The binder covers a patch of β-strands, and the loop beside them, on a gammaproteobacterial cyanate lyase protein. The patch mixes small and hydrophobic side chains with many charged ones, and the 80-residue minibinder lays its first two helices across it. All structures and binding effects here are computed, not measured, and may be mistaken.

Target sequence: MRYWEDFEVGEVERYGAYAVTEAEIIEFAEAYDPLPFHTDPEAAKDSPYGALTAPGLLTCAIFMRLLVDHLLLDAASLGSPGVDAVRWLKPVYAGDTLSLRQEALGKRVLESRPEMGLVKNRFEVLNQHDEVVCDIASNGLFARRDAARGSA

Starting binder sequence: SNKEEAKRKLAERYIDFMKDMVKAMQEQVKKMKDPKERKLFKADVQQDINELEELLEEHPEFAKEIKKLIKQLEEIRAQL

Predicted structure:
């Protein structure tokens, strides 16, 4: 279990391997972003991207799955106050393998809620060529090790 | 040295993160109505200012960018 104290500023972690499939792209796009270059492999050949691409929000969903599976399930997470920025920097294609790189850029105890602390994170979603396809700035909230569970 | 370069690069990445965060906070404060929430947010803004003041002492080579962020946070604080 990782508590707020267990995050070190400047520590870079890389984890996960998420295989993006054509079927997943089409399923997500038909529900939420049905542009032809996300739903129709033939139409996508004529797009500027040259092949079927994942909707940007699917990349964000994959980011969350990687983060949950590889960090949050074994952390004293109290959620997040939000995402400060998302930037889609490169297309994501069927057949790509995505991983997550995370850097803790800062942390502090919350003076108003000293049982928890904030960790400032830069997240980068990387493809199989080590290219950053999506860049996310977000804060995480974590319990401190000496906080009593359920005493709030 | 490599240690000094690593610290400088970390500070630079922290400053870039803070640009994103402060931009989001500028919009958030405009929508914040609840007095209890505003008081808590004001405390958070003050902690961010304190962190940047420490960073300014440690990395004077970034003074222009750090002072701009501090000024922006002071303007947010004034709205609370």
């Amino acid at each position: 279990m990782r508590y707020w104290e267990d995050f070190e500023v400047g520590e870079v972690e890389r984890y996960g391997a998420y295989a993006v499939t054509e079927a997943e792209i089409i399923e997500f796009a038909e529900a939420y972003d049905p542009l032809p270059f996300h739903t129709d492999p033939e139409a996508a050949k004529d797009s500027p991207y040259g092949a079927l691409t994942a909707p940007g929000l699917l990349t964000c969903a994959i980011f969350m799955r990687l983060l949950v599976d590889h960090l949050l399930l074994d952390a004293a997470s109290l959620g997040s106050p939000g995402v400060d920025a998302v930037r889609w920097l490169k297309p994501v294609y069927a057949g790509d393998t995505l991983s997550l790189r995370q850097e803790a850029l800062g942390k502090r105890v919350l003076e108003s809620r000293p049982e928890m602390g904030l960790v400032k994170n830069r997240f980068e979603v990387l493809n199989q060529h080590d290219e950053v396809v999506c860049d996310i700035a977000s804060n995480g909230l974590f319990a401190r090790r000496d906080a009593a569970r359920g005493s709030a | 040295s490599n240690k000094e370069e690593a610290k400088r690069k970390l500070a630079e990445r922290y400053i870039d993160f803070m640009k994103d965060m402060v931009k989001a906070m500028q919009e958030q404060v405009k929508k914040m109505k609840d007095p209890k929430e505003r008081k808590l947010f004001k405390a958070d803004v003050q902690q961010d200012i304190n962190e940047l003041e420490e960073l300014l002492e440690e990395h004077p080579e970034f003074a222009k960018e750090i002072k701009k962020l501090i000024k922006q946070l002071e303007e947010i604080r004034a709205q609370l």

Each step makes changes to the parent sequence, meaning the best design so far. Changed residues are always the binder's, and the partners they touch are the target's. Changes come in pairs, so their individual effects are uncertain.

The first step is D20->Y/M21->N, on helix 1. D20 packs against target A85 and forms salt bridges with R87 and R122, while M21 rests on D84 and K120. Under these changes, predicted affinity falls sharply. The variant has no reliable bound structure, perhaps because tyrosine cannot replace the charge that pairs with the arginines.

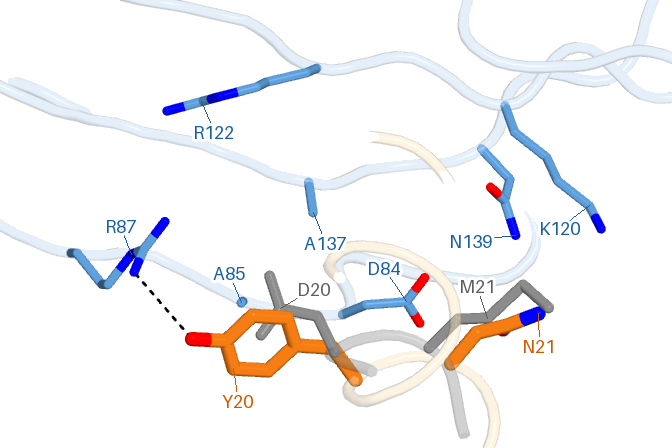
D20->Y/M21->N near target D84, R87, K120 and R122, with old side chains gray, new ones orange and target residues blue. Dashes in these pictures mark polar contacts in a single prediction; some don't hold up in repeat predictions, and the text doesn't count them.

D16->M/D20->T alters the same aspartate along with D16, which only grazes target R122. When the pair enters the parent sequence, predicted binding is greatly weakened, with no convincing placement on the target. Removing two acids beside the target's arginines probably costs electrostatic attraction.

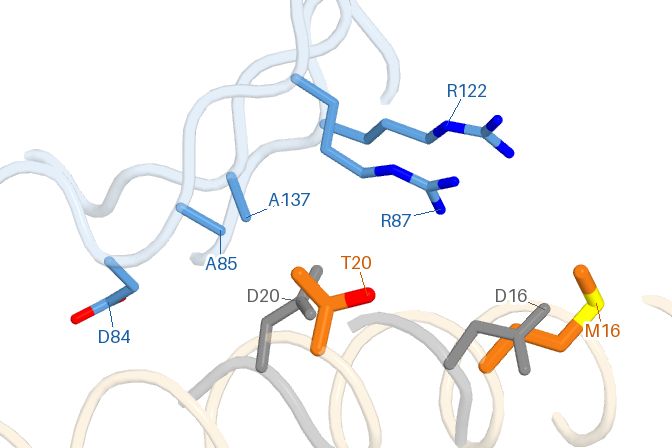
D16->M/D20->T near target A85, R87 and R122.

Next is R13->K/F17->M, also on helix 1. R13 forms a salt bridge with target E103, and F17 packs against L105, K120, N121, A137 and S138. The predicted outcome is a large loss, and the binding mode becomes uncertain. Charge and hydrophobicity are preserved, which suggests that the shape of the ring, the reach of arginine, or both matter.

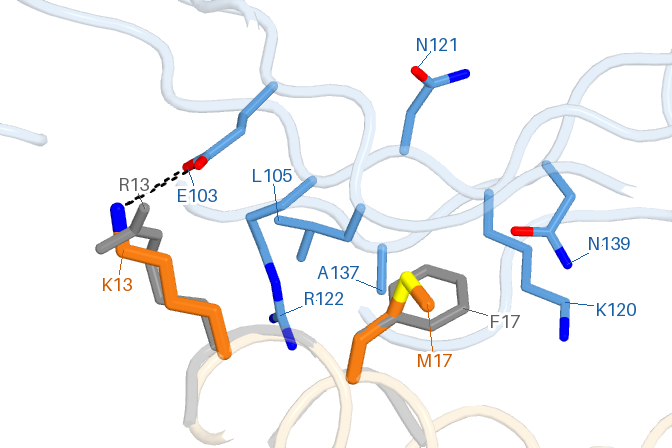
R13->K/F17->M near target E103, L105, K120 and A137.

A24->K/E51->R spans both helices. A24 sits against target D84, and E51, on helix 2, pairs with R108 and K120. With these changes the complex is predicted to be far weaker, and no dependable structure emerges. Arginine at 51 would face positive charges, a likely source of repulsion.

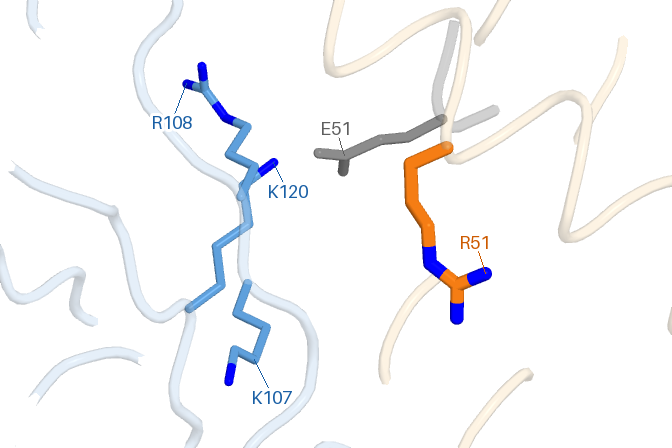
E51->R near target R108 and K120.

Y14->D/F17->Q replaces two aromatics that both lie against target L105. According to the prediction, this makes the binder much worse at holding the target, with no settled position. Polar replacements presumably cover the leucine poorly.

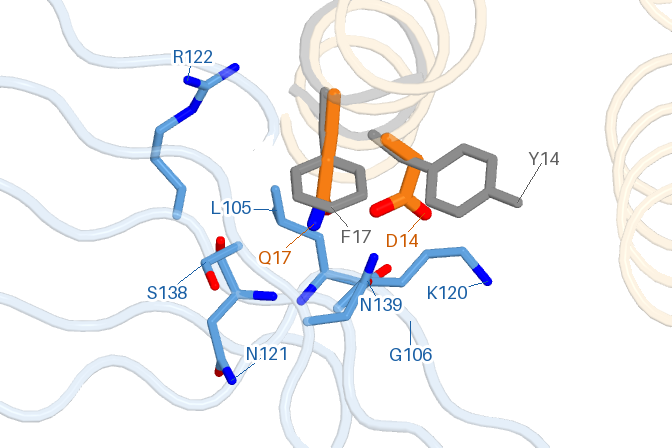
Y14->D/F17->Q, laid onto the earlier design's pose, near target L105, K120 and N121.

D44->Y/Q47->E is on helix 2. D44 brushes target R108 and L110, while Q47 packs on R108 and E111 and hydrogen-bonds to the backbone of V109 and E111. Predicted affinity drops steeply, and the complex cannot be modelled with confidence. Glutamate lacks glutamine's hydrogen-bond donor, and the tyrosine may crowd the loop.

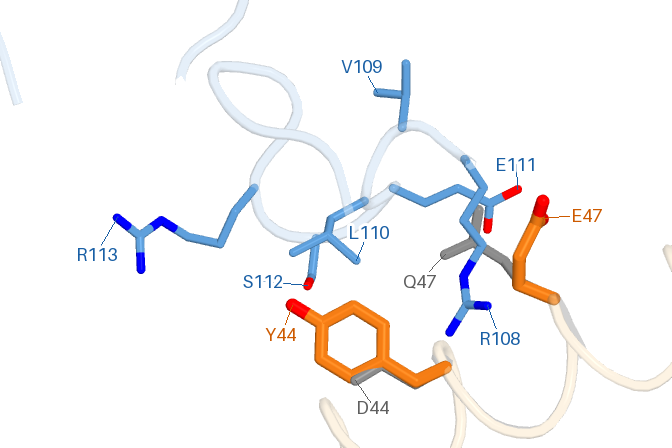
D44->Y/Q47->E, laid onto the earlier design's pose, near target R108, V109, L110 and E111.

L40->E/A43->V lies earlier on helix 2. L40 makes only glancing contact with target S112, and A43 has no consistent partner. With this pair introduced, predicted binding improves. E40 packs on S112, V43 packs on E111 and S112, and binder D44 gains a hydrogen bond to S112. An acid probably suits this polar loop, which includes R113, and valine extends farther toward it than alanine. The variant becomes the parent sequence.

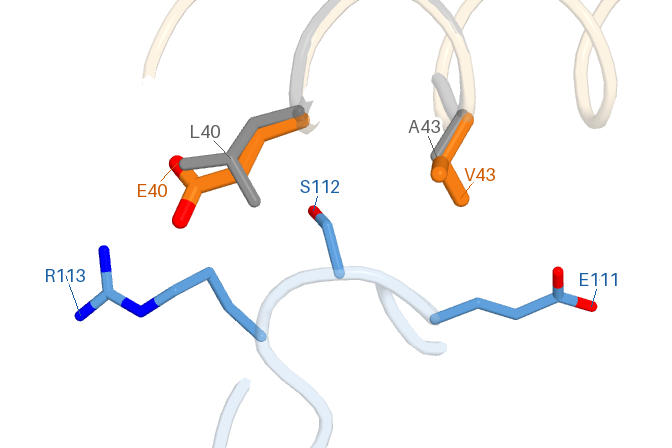
L40->E/A43->V near target E111, S112 and R113.

M21->Q/Q28->R returns to helix 1, where M21 packs on target D84 and K120 and Q28 has no regular contact. Against the parent sequence, the predicted outcome is a gain. Q21 still packs on D84 and now hydrogen-bonds to K120 and N139, while R28 stays clear of the target. The likely benefit is an amide of roughly methionine's length that satisfies polar neighbors. The gain comes despite losing the binder's V43 contact with E111, D44 bond to S112 and E51 bridge to K120. Both changes are carried forward.

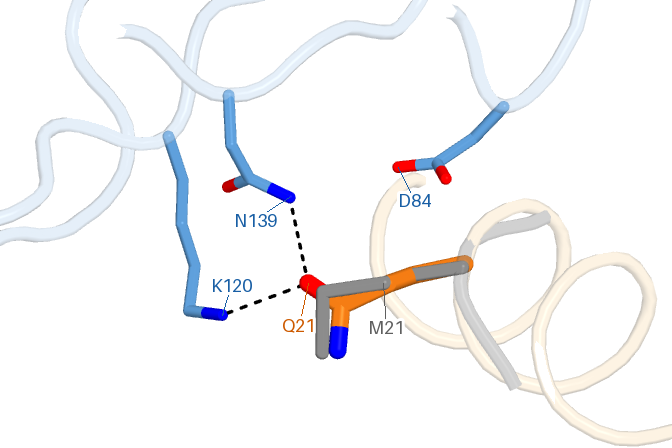
M21->Q near target D84, K120 and N139.

In L10->I/D48->H, the leucine on helix 1 packs against target G10 and L105, and the aspartate on helix 2 bridges to R108 and K120. The complex is predicted to be much weaker, with no trustworthy arrangement. Histidine gives up the negative charge, and isoleucine's branching may fit less well.

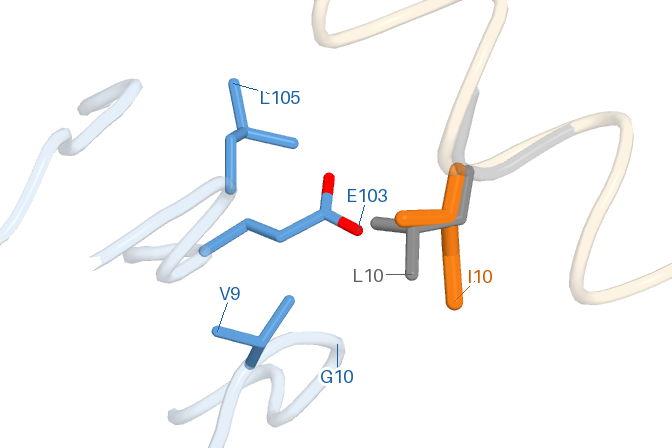
L10->I, laid onto the earlier design's pose, near target G10 and L105.

D20->E/Q21->H changes an aspartate that touches target A85, A137, R87 and R122, and the glutamine bonded to K120 and N139. The prediction makes this binder worse at holding the target. E20 keeps A85 and the R87 bridge but loses A137 and R122, and H21 hydrogen-bonds to D84 instead. At target K120, binder E51 regains its bridge and Y14 loses contact. Charge and polarity alone seem insufficient without the matching geometry.

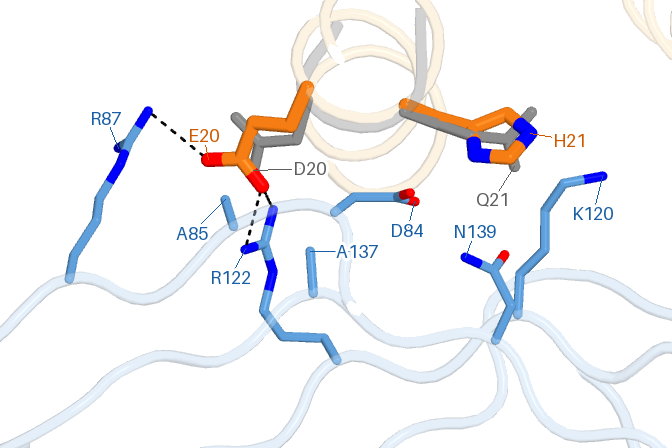
D20->E/Q21->H near target D84, R87, R122 and N139.

V43->H/N50->E is on helix 2, where V43 now only skims target E111 and S112 and N50 has no stable partner. Predicted affinity goes down a long way. H43 grazes E111 and E50 finds no partner, while binder Q47 loses its bond to the E111 backbone and L10 leaves L105. The binder may shift, though the contacts do not fully explain so large a drop.

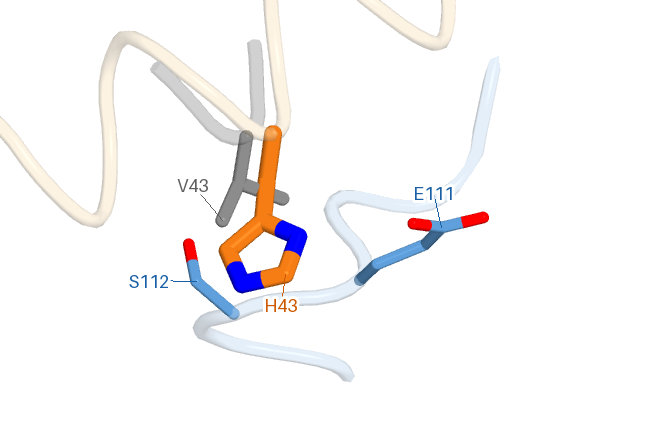
V43->H near target E111 and S112.

E40->D/Q47->E also faces the loop. In the parent sequence, E40 packs on target S112 and forms a salt bridge with R113, and Q47 bonds to the V109 and E111 backbone. Predicted binding is weakened. The shorter D40 loses the bridge and hardly reaches S112. E47 gains a bridge to R108, but gives up the backbone bonds and sits near the like charge of E111. The new bridge apparently does not repay these costs.

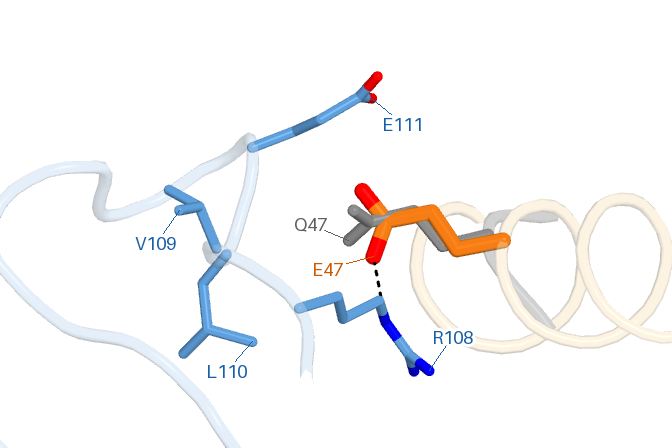
Q47->E near target R108, V109 and E111.

Y14->G/Q21->M removes a ring lying on target L105 and K120 and swaps the amide bonded to K120 and N139 for the original methionine. The predicted result is a heavy loss, without a credible bound structure. Earlier designs accommodate methionine, so suspicion falls on glycine, which removes packing and tends to destabilize helices.

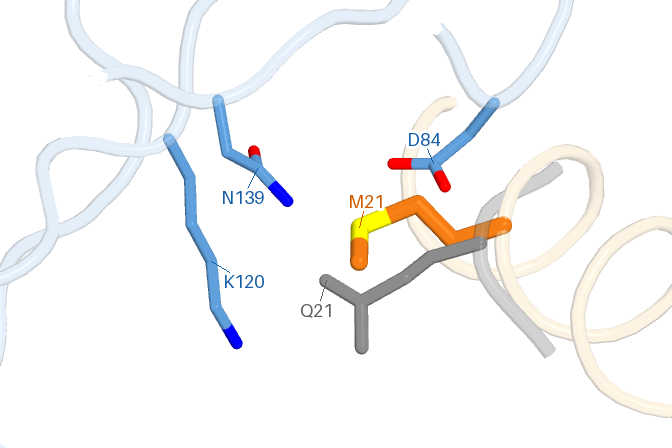
Q21->M near target D84, K120 and N139.

F17->L/Q47->L puts leucine in place of the ring beside target L105 and A137 and the amide that holds the V109 and E111 backbone. The modelled complex is far weaker. L17 keeps most of the ring's partners, trading S138 for R122, but binder L10, Y14 and M18 lose packing at L105 or K120. L47 touches only R108 and cannot form side-chain hydrogen bonds. Both helices probably sit less snugly, despite a new bridge from binder D16 to R122.

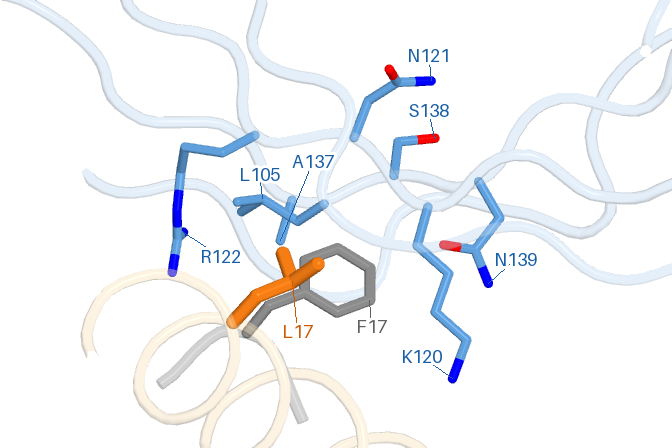
F17->L near target L105, K120, R122 and A137.

D16->E/Q21->F lengthens the acid at the edge of target R122 and replaces the glutamine bonded to K120 and N139. By prediction, the binder becomes much worse at holding the target. E16 has no lasting contact, and F21 packs on D84 and K120 without hydrogen bonds. Binder V43 and D44 recover their loop contacts, but a nonpolar ring probably leaves the polar groups around it unsatisfied.

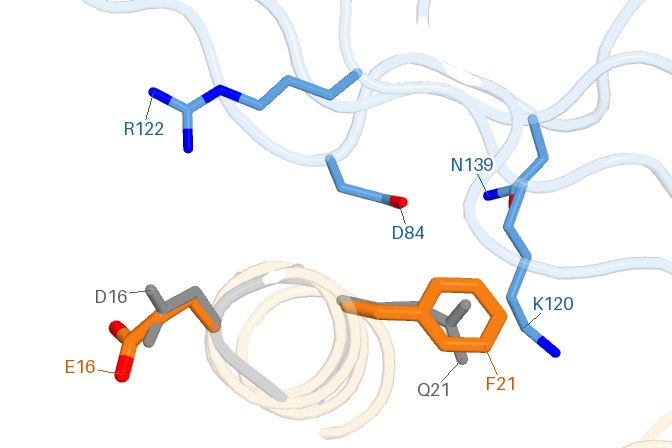
D16->E/Q21->F near target D84, K120, R122 and N139.

R13->K/F17->R revisits the partner of target E103 and the ring against L105 and K120. Predicted affinity falls greatly, and no clear binding mode remains. Arginine at 17 would bring positive charge close to target K120 and R122, though the lysine may also contribute.

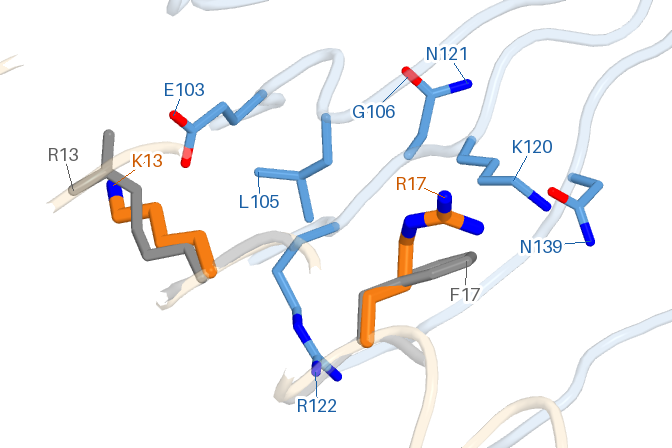
R13->K/F17->R, laid onto the earlier design's pose, near target E103, L105, K120 and R122.

H59->F/A78->K changes a binder loop and helix 3, at positions with no persistent target contact. Predicted binding is essentially unchanged. Neither new side chain engages the target, which likely explains the result, although binder V43 packs on S112 again. The parent sequence stays as it is.

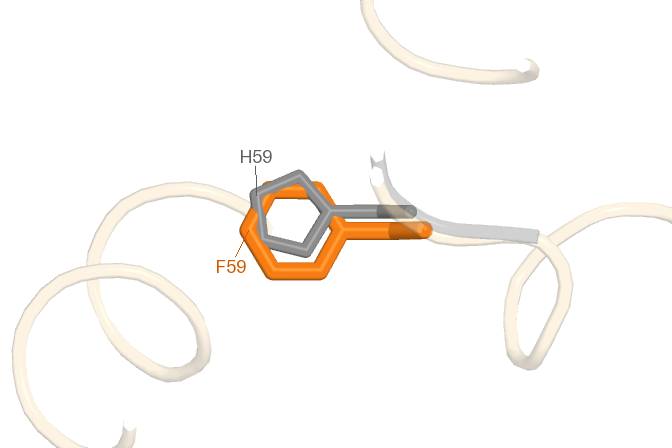
H59->F, with no target residue close enough to draw.

R13->L/Y14->L replaces the arginine paired with target E103 and the tyrosine on L105 and K120. The predicted outcome is a major loss, with the binder's position unresolved. Leucine can supply neither the salt bridge nor a broad aromatic face, and either could matter.

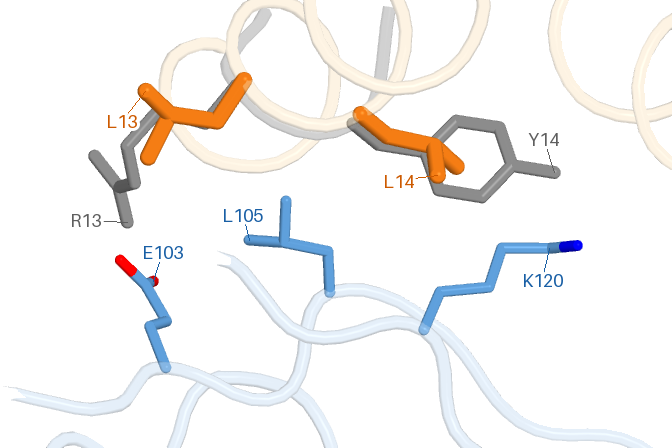
R13->L/Y14->L near target E103, L105 and K120.

F17->W/E51->R enlarges the ring against target L105 and A137 and reverses the charge paired with R108. The complex is predicted to be far weaker and has no reliable structure. Tryptophan may be too bulky, and R51 would probably repel R108.

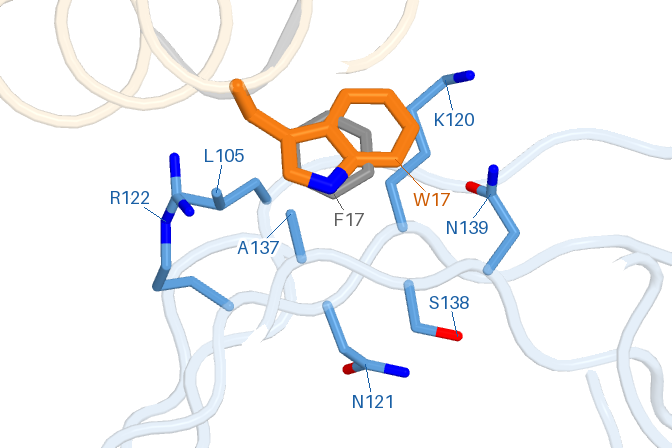
F17->W, laid onto the earlier design's pose, near target L105, K120 and A137.

The best design overall carries M21->Q/Q28->R/L40->E/A43->V. It is predicted to bind far better than the starting binder, with a confidently modelled interface.

Final binder sequence: SNKEEAKRKLAERYIDFMKDQVKAMQERVKKMKDPKERKEFKVDVQQDINELEELLEEHPEFAKEIKKLIKQLEEIRAQL

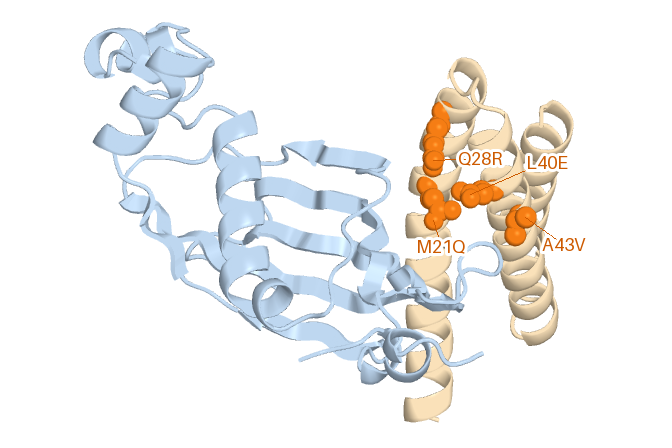
The whole final complex, with the target pale blue, the binder pale orange and side chains that differ from the start as orange spheres.

For this target, the predictions favor a hydrophobic center with closely matched polar partners around it. On helix 1, that means phenylalanine at 17, with L10, Y14 and M18 helping to cover target L105 and K120. Around these, they favor arginine at 13 for target E103, aspartate at 20 for R87 and R122, and glutamine at 21 for K120 and N139. On helix 2, they favor glutamate at 40 to reach target R113, a neutral amide at 47 for the V109 and E111 backbone, and acids at 48 and 51 facing R108 and K120.

Although no change is tested alone, the predictions argue against removing or resizing the aromatics, placing positive charge at 17 or 51, and giving up the amides' hydrogen bonds for extra packing or a salt bridge. Even conservative swaps at the interface deserve caution, since side-chain length and shape appear to matter alongside charge.